Mutating a nanobody against a Paenibacillus DUF3168 protein

The surface covered by the nanobody lay mainly along a helix of its target, a DUF3168 domain-containing protein from Paenibacillus. Leucines and isoleucines mingled there with polar and charged side chains, bordered by loops and a strand.

Target sequence: MTITLLIMAIQKYLKEQLADDMLPVPSVLLGYLPQSDAGNPGYPVIKIRPAEGEGDSGQGQIQIKLQFGAQSEDDTGLIDMLNLMERVRILLLRKRVLEQKFVMDASWKMKLNEEHPAADWGGELTTTWVLPQIRPEVQI

Starting nanobody: QLQLVESGGGLVQAGGSLRLSCTASGSTLGMGWFRQGPGKEREFVAYILWEDGNTYYADSVKGRFTISRDNAKNTLYLQMNSLKSEDTAVYYCAAATFRNYRYRVWGKGTRVTVSS

Predicted complex (target, then binder):
Amino acid sequence: MTITLLIMAIQKYLKEQLADDMLPVPSVLLGYLPQSDAGNPGYPVIKIRPAEGEGDSGQGQIQIKLQFGAQSEDDTGLIDMLNLMERVRILLLRKRVLEQKFVMDASWKMKLNEEHPAADWGGELTTTWVLPQIRPEVQI
Amino acid sequence: QLQLVESGGGLVQAGGSLRLSCTASGSTLGMGWFRQGPGKEREFVAYILWEDGNTYYADSVKGRFTISRDNAKNTLYLQMNSLKSEDTAVYYCAAATFRNYRYRVWGKGTRVTVSS
Repeated sequence: MTITLLIMAIQKYLKEQLADDMLPVPSVLLGYLPQSDAGNPGYPVIKIRPAEGEGDSGQGQIQIKLQFGAQSEDDTGLIDMLNLMERVRILLLRKRVLEQKFVMDASWKMKLNEEHPAADWGGELTTTWVLPQIRPEVQI
Repeated sequence: QLQLVESGGGLVQAGGSLRLSCTASGSTLGMGWFRQGPGKEREFVAYILWEDGNTYYADSVKGRFTISRDNAKNTLYLQMNSLKSEDTAVYYCAAATFRNYRYRVWGKGTRVTVSS
């Protein structure tokens, strides 16, 4: 529920920010929903999924992984993927707060997939988000 | 328009060192080096992301080449050490802009020749 709202907020924000890009515009997908290959969205693609979470005292944080795929007709697919990941990282860090309640931590991790078909490049950006505090309804 | 001007190529003996430079006329999302050897396809060498300075290298140059930038001068560097005959190529500077991650500007290239 809260985590679902977070990944939907990230999706909405990235779709809005990347819509002004020159073509091609990346597809921004939620990673846990079934996907149809009919009308294959192709590259470039960003898939958003939750990963590890933790918390105490009614407040938590969660890792959100953004999985990037890019393909290039020339030999620059690695650069295309790195540039897309960097742009997305900058967009999220500059915004920092989504829906007036989800706060991105400044820490992040990028990694590249080490094995891939020659034309297909993959990478992952891991971000951490502080969730809204849940307070008890009954005073103690 | 973004323009790139490369320099620093030349003839060097195997085991030697050379430094390439590339000056950009404006801001970039990232900059890097590609090379094309005689009779070969162009290949990735190294890349640096603008804001945080993260670097990426082709396996064939790791430990020998160092990419760096001078933000104040909009200048990219490639320090090439322990050069091998296989490093002989035309080296191209490339840059991407923030607004379009796939738009790339290429320099004219600078020739590096490594003699045995």

All structures and binding outcomes described here were computed, and none was measured. Residues are numbered sequentially along each chain, not by an antibody convention. Each mutant was built on and compared with the best design so far, called the template. Mutated residues belong to the binder, and the residues they touched belong to the target.

The first mutant combined Y47G, F98G and R102K. Y47 had rested on I79 and hydrogen-bonded to N83, F98 had covered R87, I90 and L91, and R102 had touched P24 and formed a salt bridge with D80. The changes were predicted to hurt badly. No reliable binding pose emerged, plausibly because glycine could not fill the space of either aromatic ring.

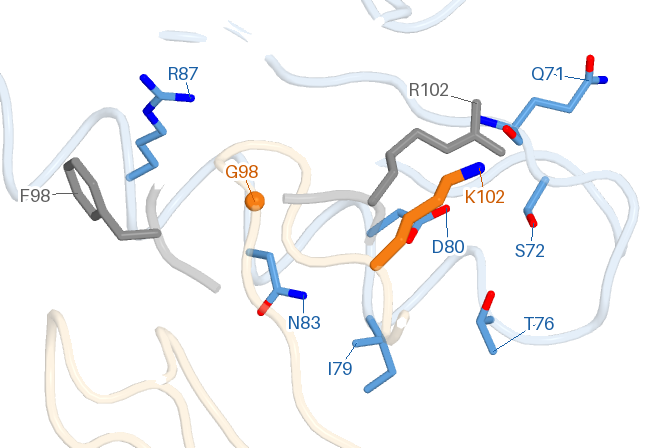
R102K and F98G overlaid on the template's pose near target D80, N83 and R87, with old side chains gray, new ones orange and target residues blue. The close-ups each come from a single predicted structure, whose polar contacts are dashed; the description keeps to bonds found in a majority of the models.

The next mutant paired W50V with N54L. W50 had made no consistent contact, and N54 had only grazed W108. With these mutations, the predicted association improved greatly, and the mutant became the template. V50 also lacked a steady partner, but L54 settled against W108. Leucine probably suited the nonpolar tryptophan ring better than an amide did, although neither mutation was tested alone.

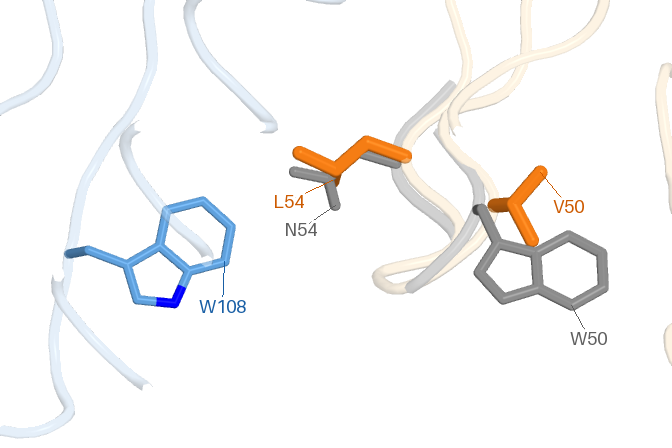
N54L and W50V, shown with target W108.

L49N and Y56M altered two side chains that met at target L82, with L49 also reaching E86 and Y56 reaching L112. Introducing them sharply decreased the predicted affinity. The binder could not be placed with confidence. A polar amide and a flexible methionine presumably covered these leucines less well than the original pair.

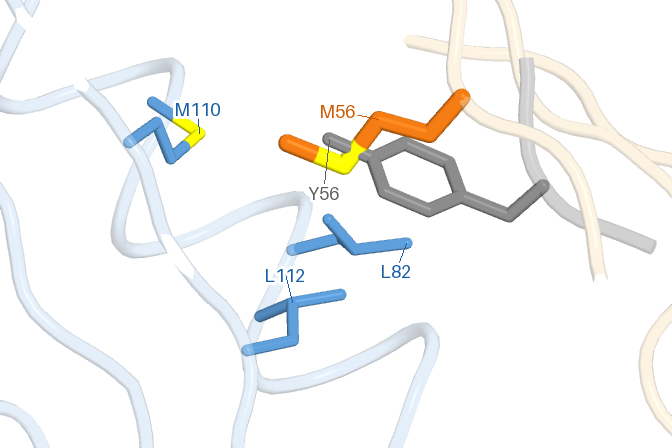
Y56M beside target L82, M110 and L112.

Y56F was then combined with F98T, changing the residues that lay against L82 and L112 and against R87, I90 and L91, respectively. The modelled complex weakened greatly. F56 kept the old contacts and added M110, but T98 held no steady contact. The pose shifted, and binder L29 left target N83 and E86. Losing the ring at position 98 seemed the likelier cause.

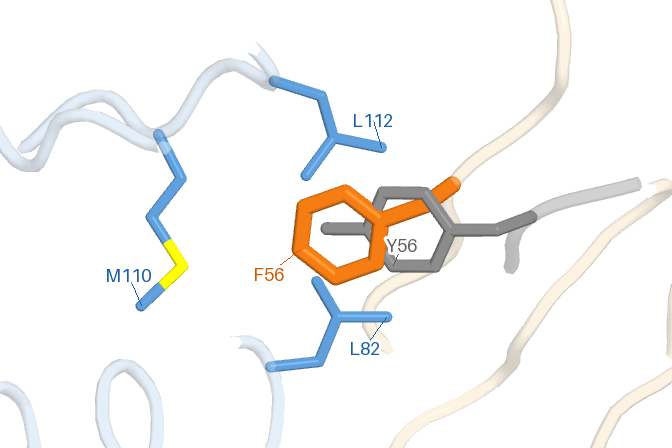
Y56F among target L82, M110 and L112.

Y47L and Y101G replaced two tyrosines around target N83. Y47 had also touched I79, while Y101 reached L23, P26 and L84 in this template. The changes were predicted to do severe harm. The pose became uncertain, perhaps because leucine could not supply the hydrogen bond to N83 and glycine left a gap between helix and loop.

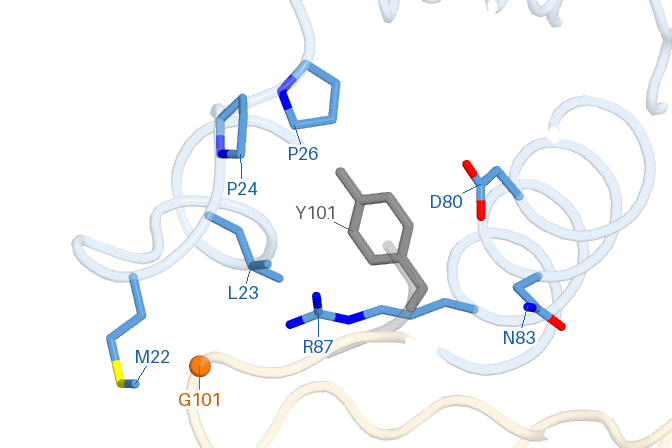
Y101G overlaid on the template's pose near target L23, P26 and N83.

Another mutant carried L29Y, Y47M and L49K. All three original residues had lined the helix, L29 at N83 and E86, Y47 at I79 and N83, and L49 at L82 and E86. With these mutations, the computed association deteriorated markedly. No dependable pose was found, so contacts could not explain the loss. Any attraction between lysine and target E86 was apparently insufficient.

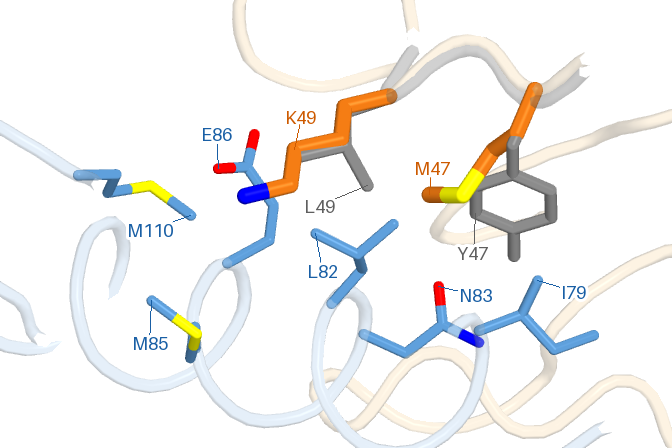
L49K and Y47M overlaid on the template's pose near target I79, L82, N83 and E86.

D52Q was made alone. D52 had touched W108 and formed a salt bridge with R89, while lying near the negatively charged E86. Introducing glutamine increased the predicted affinity, and this mutant became the template. Q52 stayed against W108 and hydrogen-bonded to E86. Binder E51 took over the bridge to R89, though it now approached E86 itself, and binder L54 slipped off W108. The gain probably came from exchanging repulsion at position 52 for a hydrogen bond while R89 kept a partner.

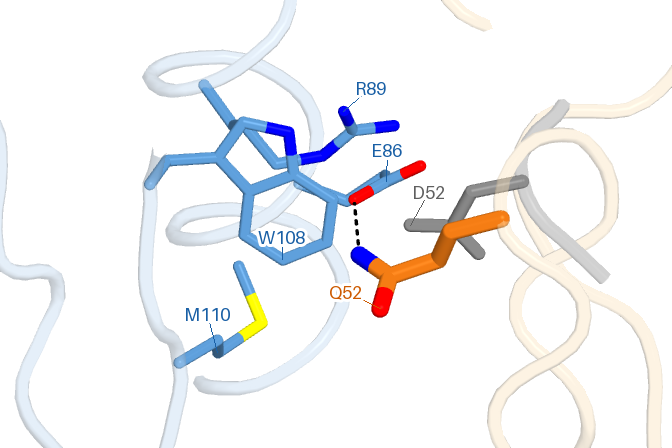
D52Q beside target E86, R89 and W108.

F98G and Y101T came next. F98 had lain across R87, I90 and L91, and Y101 now touched L18, N83, L84 and R87. Owing to these mutations, the complex was predicted to weaken substantially. G98 retained only the backbone hydrogen bond to R87. T101 touched M22, N83 and R87 but neither leucine. The backbone bond apparently could not make up for the nonpolar surface that the rings had buried.

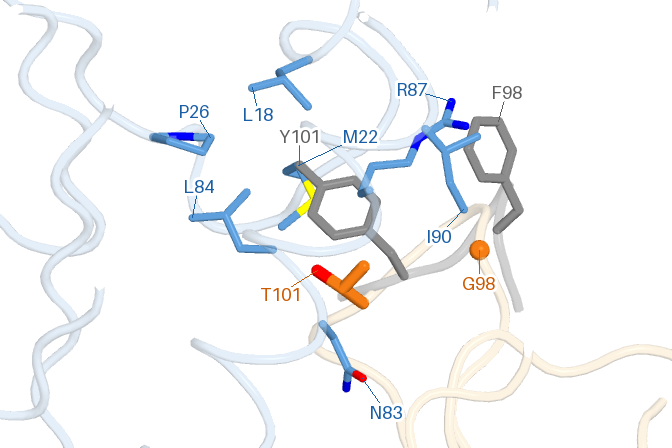
Y101T and F98G near target L18, L84, R87 and I90.

Y47S, L49K and R102V were made together. Y47 had engaged I79 and N83, and L49 had met L82 and E86. In this template, R102 lay against L23 and P26 and hydrogen-bonded to the backbone of P24. The changes hurt predicted binding severely. No convincing pose remained, possibly because the hold on the helix and on the loop suffered at once.

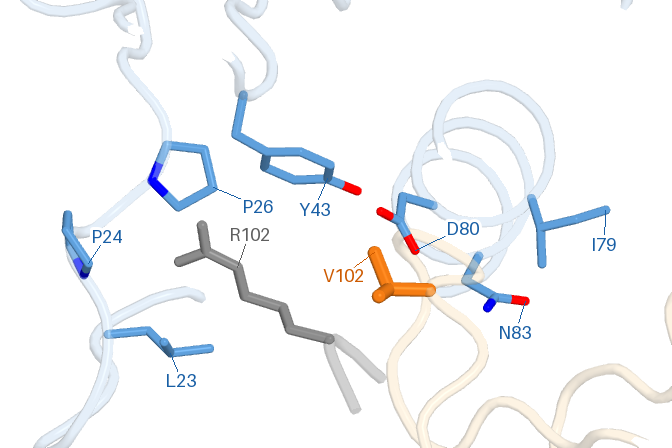
R102V overlaid on the template's pose near target L23, P24 and P26.

The following mutant carried L49F, F98I and R104H. L49 had touched L82 and E86, F98 had covered the patch around I90, and R104 had rested on T76 and paired with D80. With these mutations, the modelled association deteriorated greatly. F49 kept the leucine's partners, but I98 merely brushed R87, and H104 met I79 with no salt bridge. Binder E51 lost its bridge to R89, and binder Q52 its hold on E86. Any of these losses could have contributed.

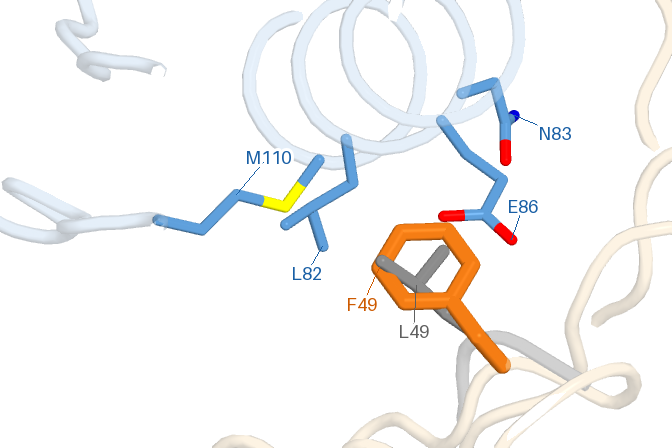
L49F beside target L82 and E86.

F98Q, R102M and Y103F all fell in the binder's third variable loop. F98 had covered R87, I90 and L91, R102 had held L23, P24 and P26, and Y103 had touched L23. Introducing the three mutations strongly decreased the computed affinity. Q98 only skimmed the helix, M102 lay against P24, P44 and D80 without the hydrogen bond, and F103 had no stable contact. Polar glutamine was probably a poor match for I90 and L91, though its effect was not isolated.

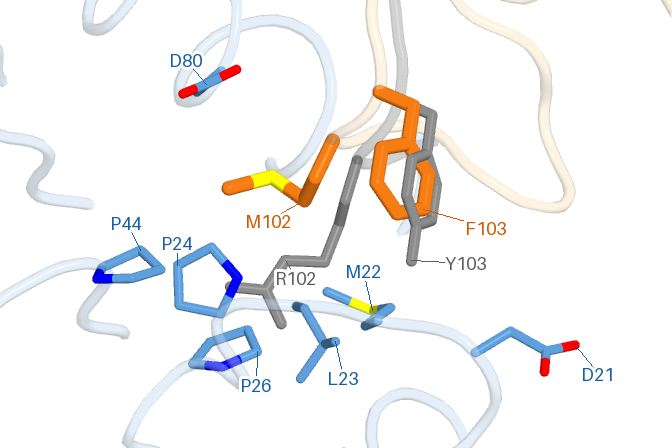
R102M and Y103F near target L23, P24, P44 and D80.

L29S, Y101W and R104L were then combined. L29 had touched N83 and E86, Y101 had spanned L18, N83, L84 and R87, and R104 had met T76 and D80. The predicted complex became much weaker. W101 made broad contact, including a backbone hydrogen bond to N83, but S29 lost touch with the target, and L104 lay on I79 with no charge to offer D80. These losses may have outweighed anything the larger ring supplied.

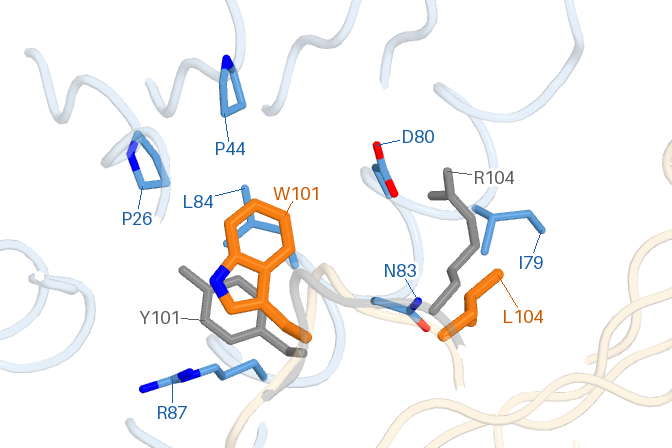
Y101W and R104L near target I79, D80, N83 and L84.

G30Y, R102N and Y103Q enlarged one residue and shrank two. G30 had scarcely reached N83, while R102 and Y103 had leaned on the loop around L23. The changes were predicted to hurt greatly. With no trustworthy pose, the cause stayed uncertain, although crowding by tyrosine and a shorter reach toward the loop were both plausible.

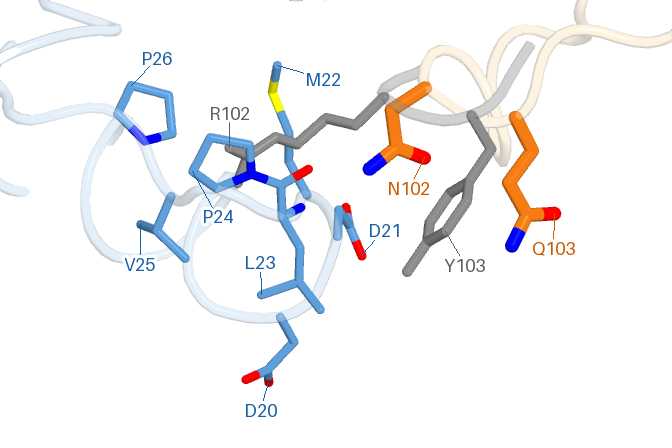
R102N and Y103Q overlaid on the template's pose beside the target loop from D20 to P26.

Q52S, A96V and R104K formed the next mutant. Q52 had hydrogen-bonded to E86 and touched W108, A96 had just reached N83, and R104 had touched T76 and paired with D80. With these mutations, the predicted association improved, giving a new template. S52 stayed against W108 and bonded to E86 through both side chain and backbone, and binder E51 added a backbone bond to E86. V96 fitted against N83, while K104 kept the arginine's contacts and added I79. A closer fit at several sites probably helped, but no single mutation could be credited.

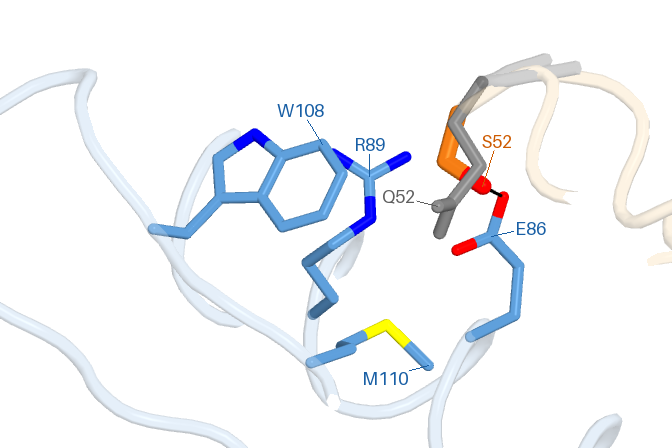
Q52S beside target E86, R89 and W108.

V96H changed only the valine lying against N83. Introducing histidine decreased the predicted affinity, so the template was kept. H96 touched I79 and hydrogen-bonded to D80 and N83. However, binder Y101 traded L18 and R87 for M22 and D80, and binder E51 lost its backbone bond to E86. The bulkier, more polar side chain seemed to cost more elsewhere than its own hydrogen bonds repaid.

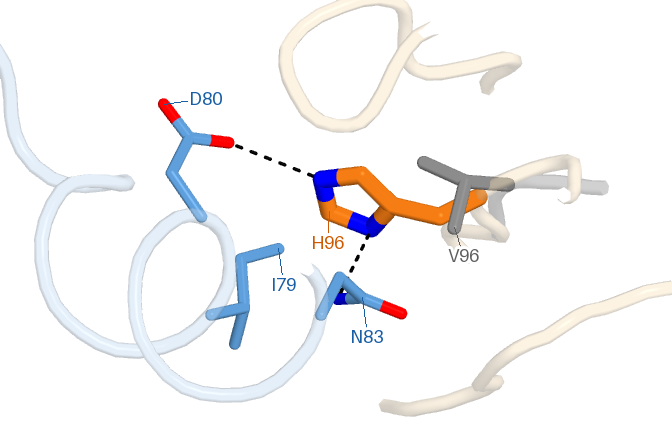
V96H beside target I79, D80 and N83.

The best design therefore differed from the start by W50V, N54L, D52S, A96V and R104K. It was predicted to bind far better than the starting nanobody, with a confidently modelled interface.

Best design: QLQLVESGGGLVQAGGSLRLSCTASGSTLGMGWFRQGPGKEREFVAYILVESGLTYYADSVKGRFTISRDNAKNTLYLQMNSLKSEDTAVYYCAAVTFRNYRYKVWGKGTRVTVSS

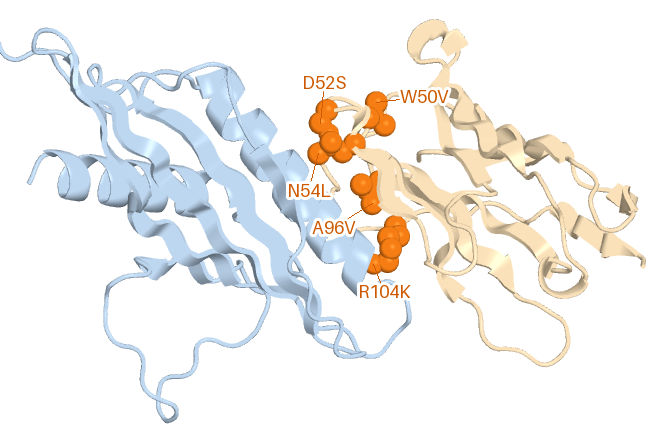
The whole final complex, with the target pale blue, the binder pale orange and side chains that differ from the start shown as orange spheres.

Overall, the predictions favored aromatic and aliphatic cover along the target helix: binder Y47 at I79 and N83, L29 at N83 and E86, L49 and Y56 around L82, F98 over R87, I90 and L91, and Y101 at L84. Around this core, they favored a neutral hydrogen-bonding residue at binder position 52 facing E86, and valine over histidine at 96. The best design also had leucine at 54 against W108, a positive charge at 104 for D80, and R102 and Y103 along the target loop around L23.

The predictions disfavored removing the central rings, placing polar side chains at binder position 49, or losing the positive charge at 102 or 104, although all of this evidence came from combined mutations. The single mutations argued against aspartate at 52 beside target E86, and against adding hydrogen bonds at 96 at the expense of neighboring packing.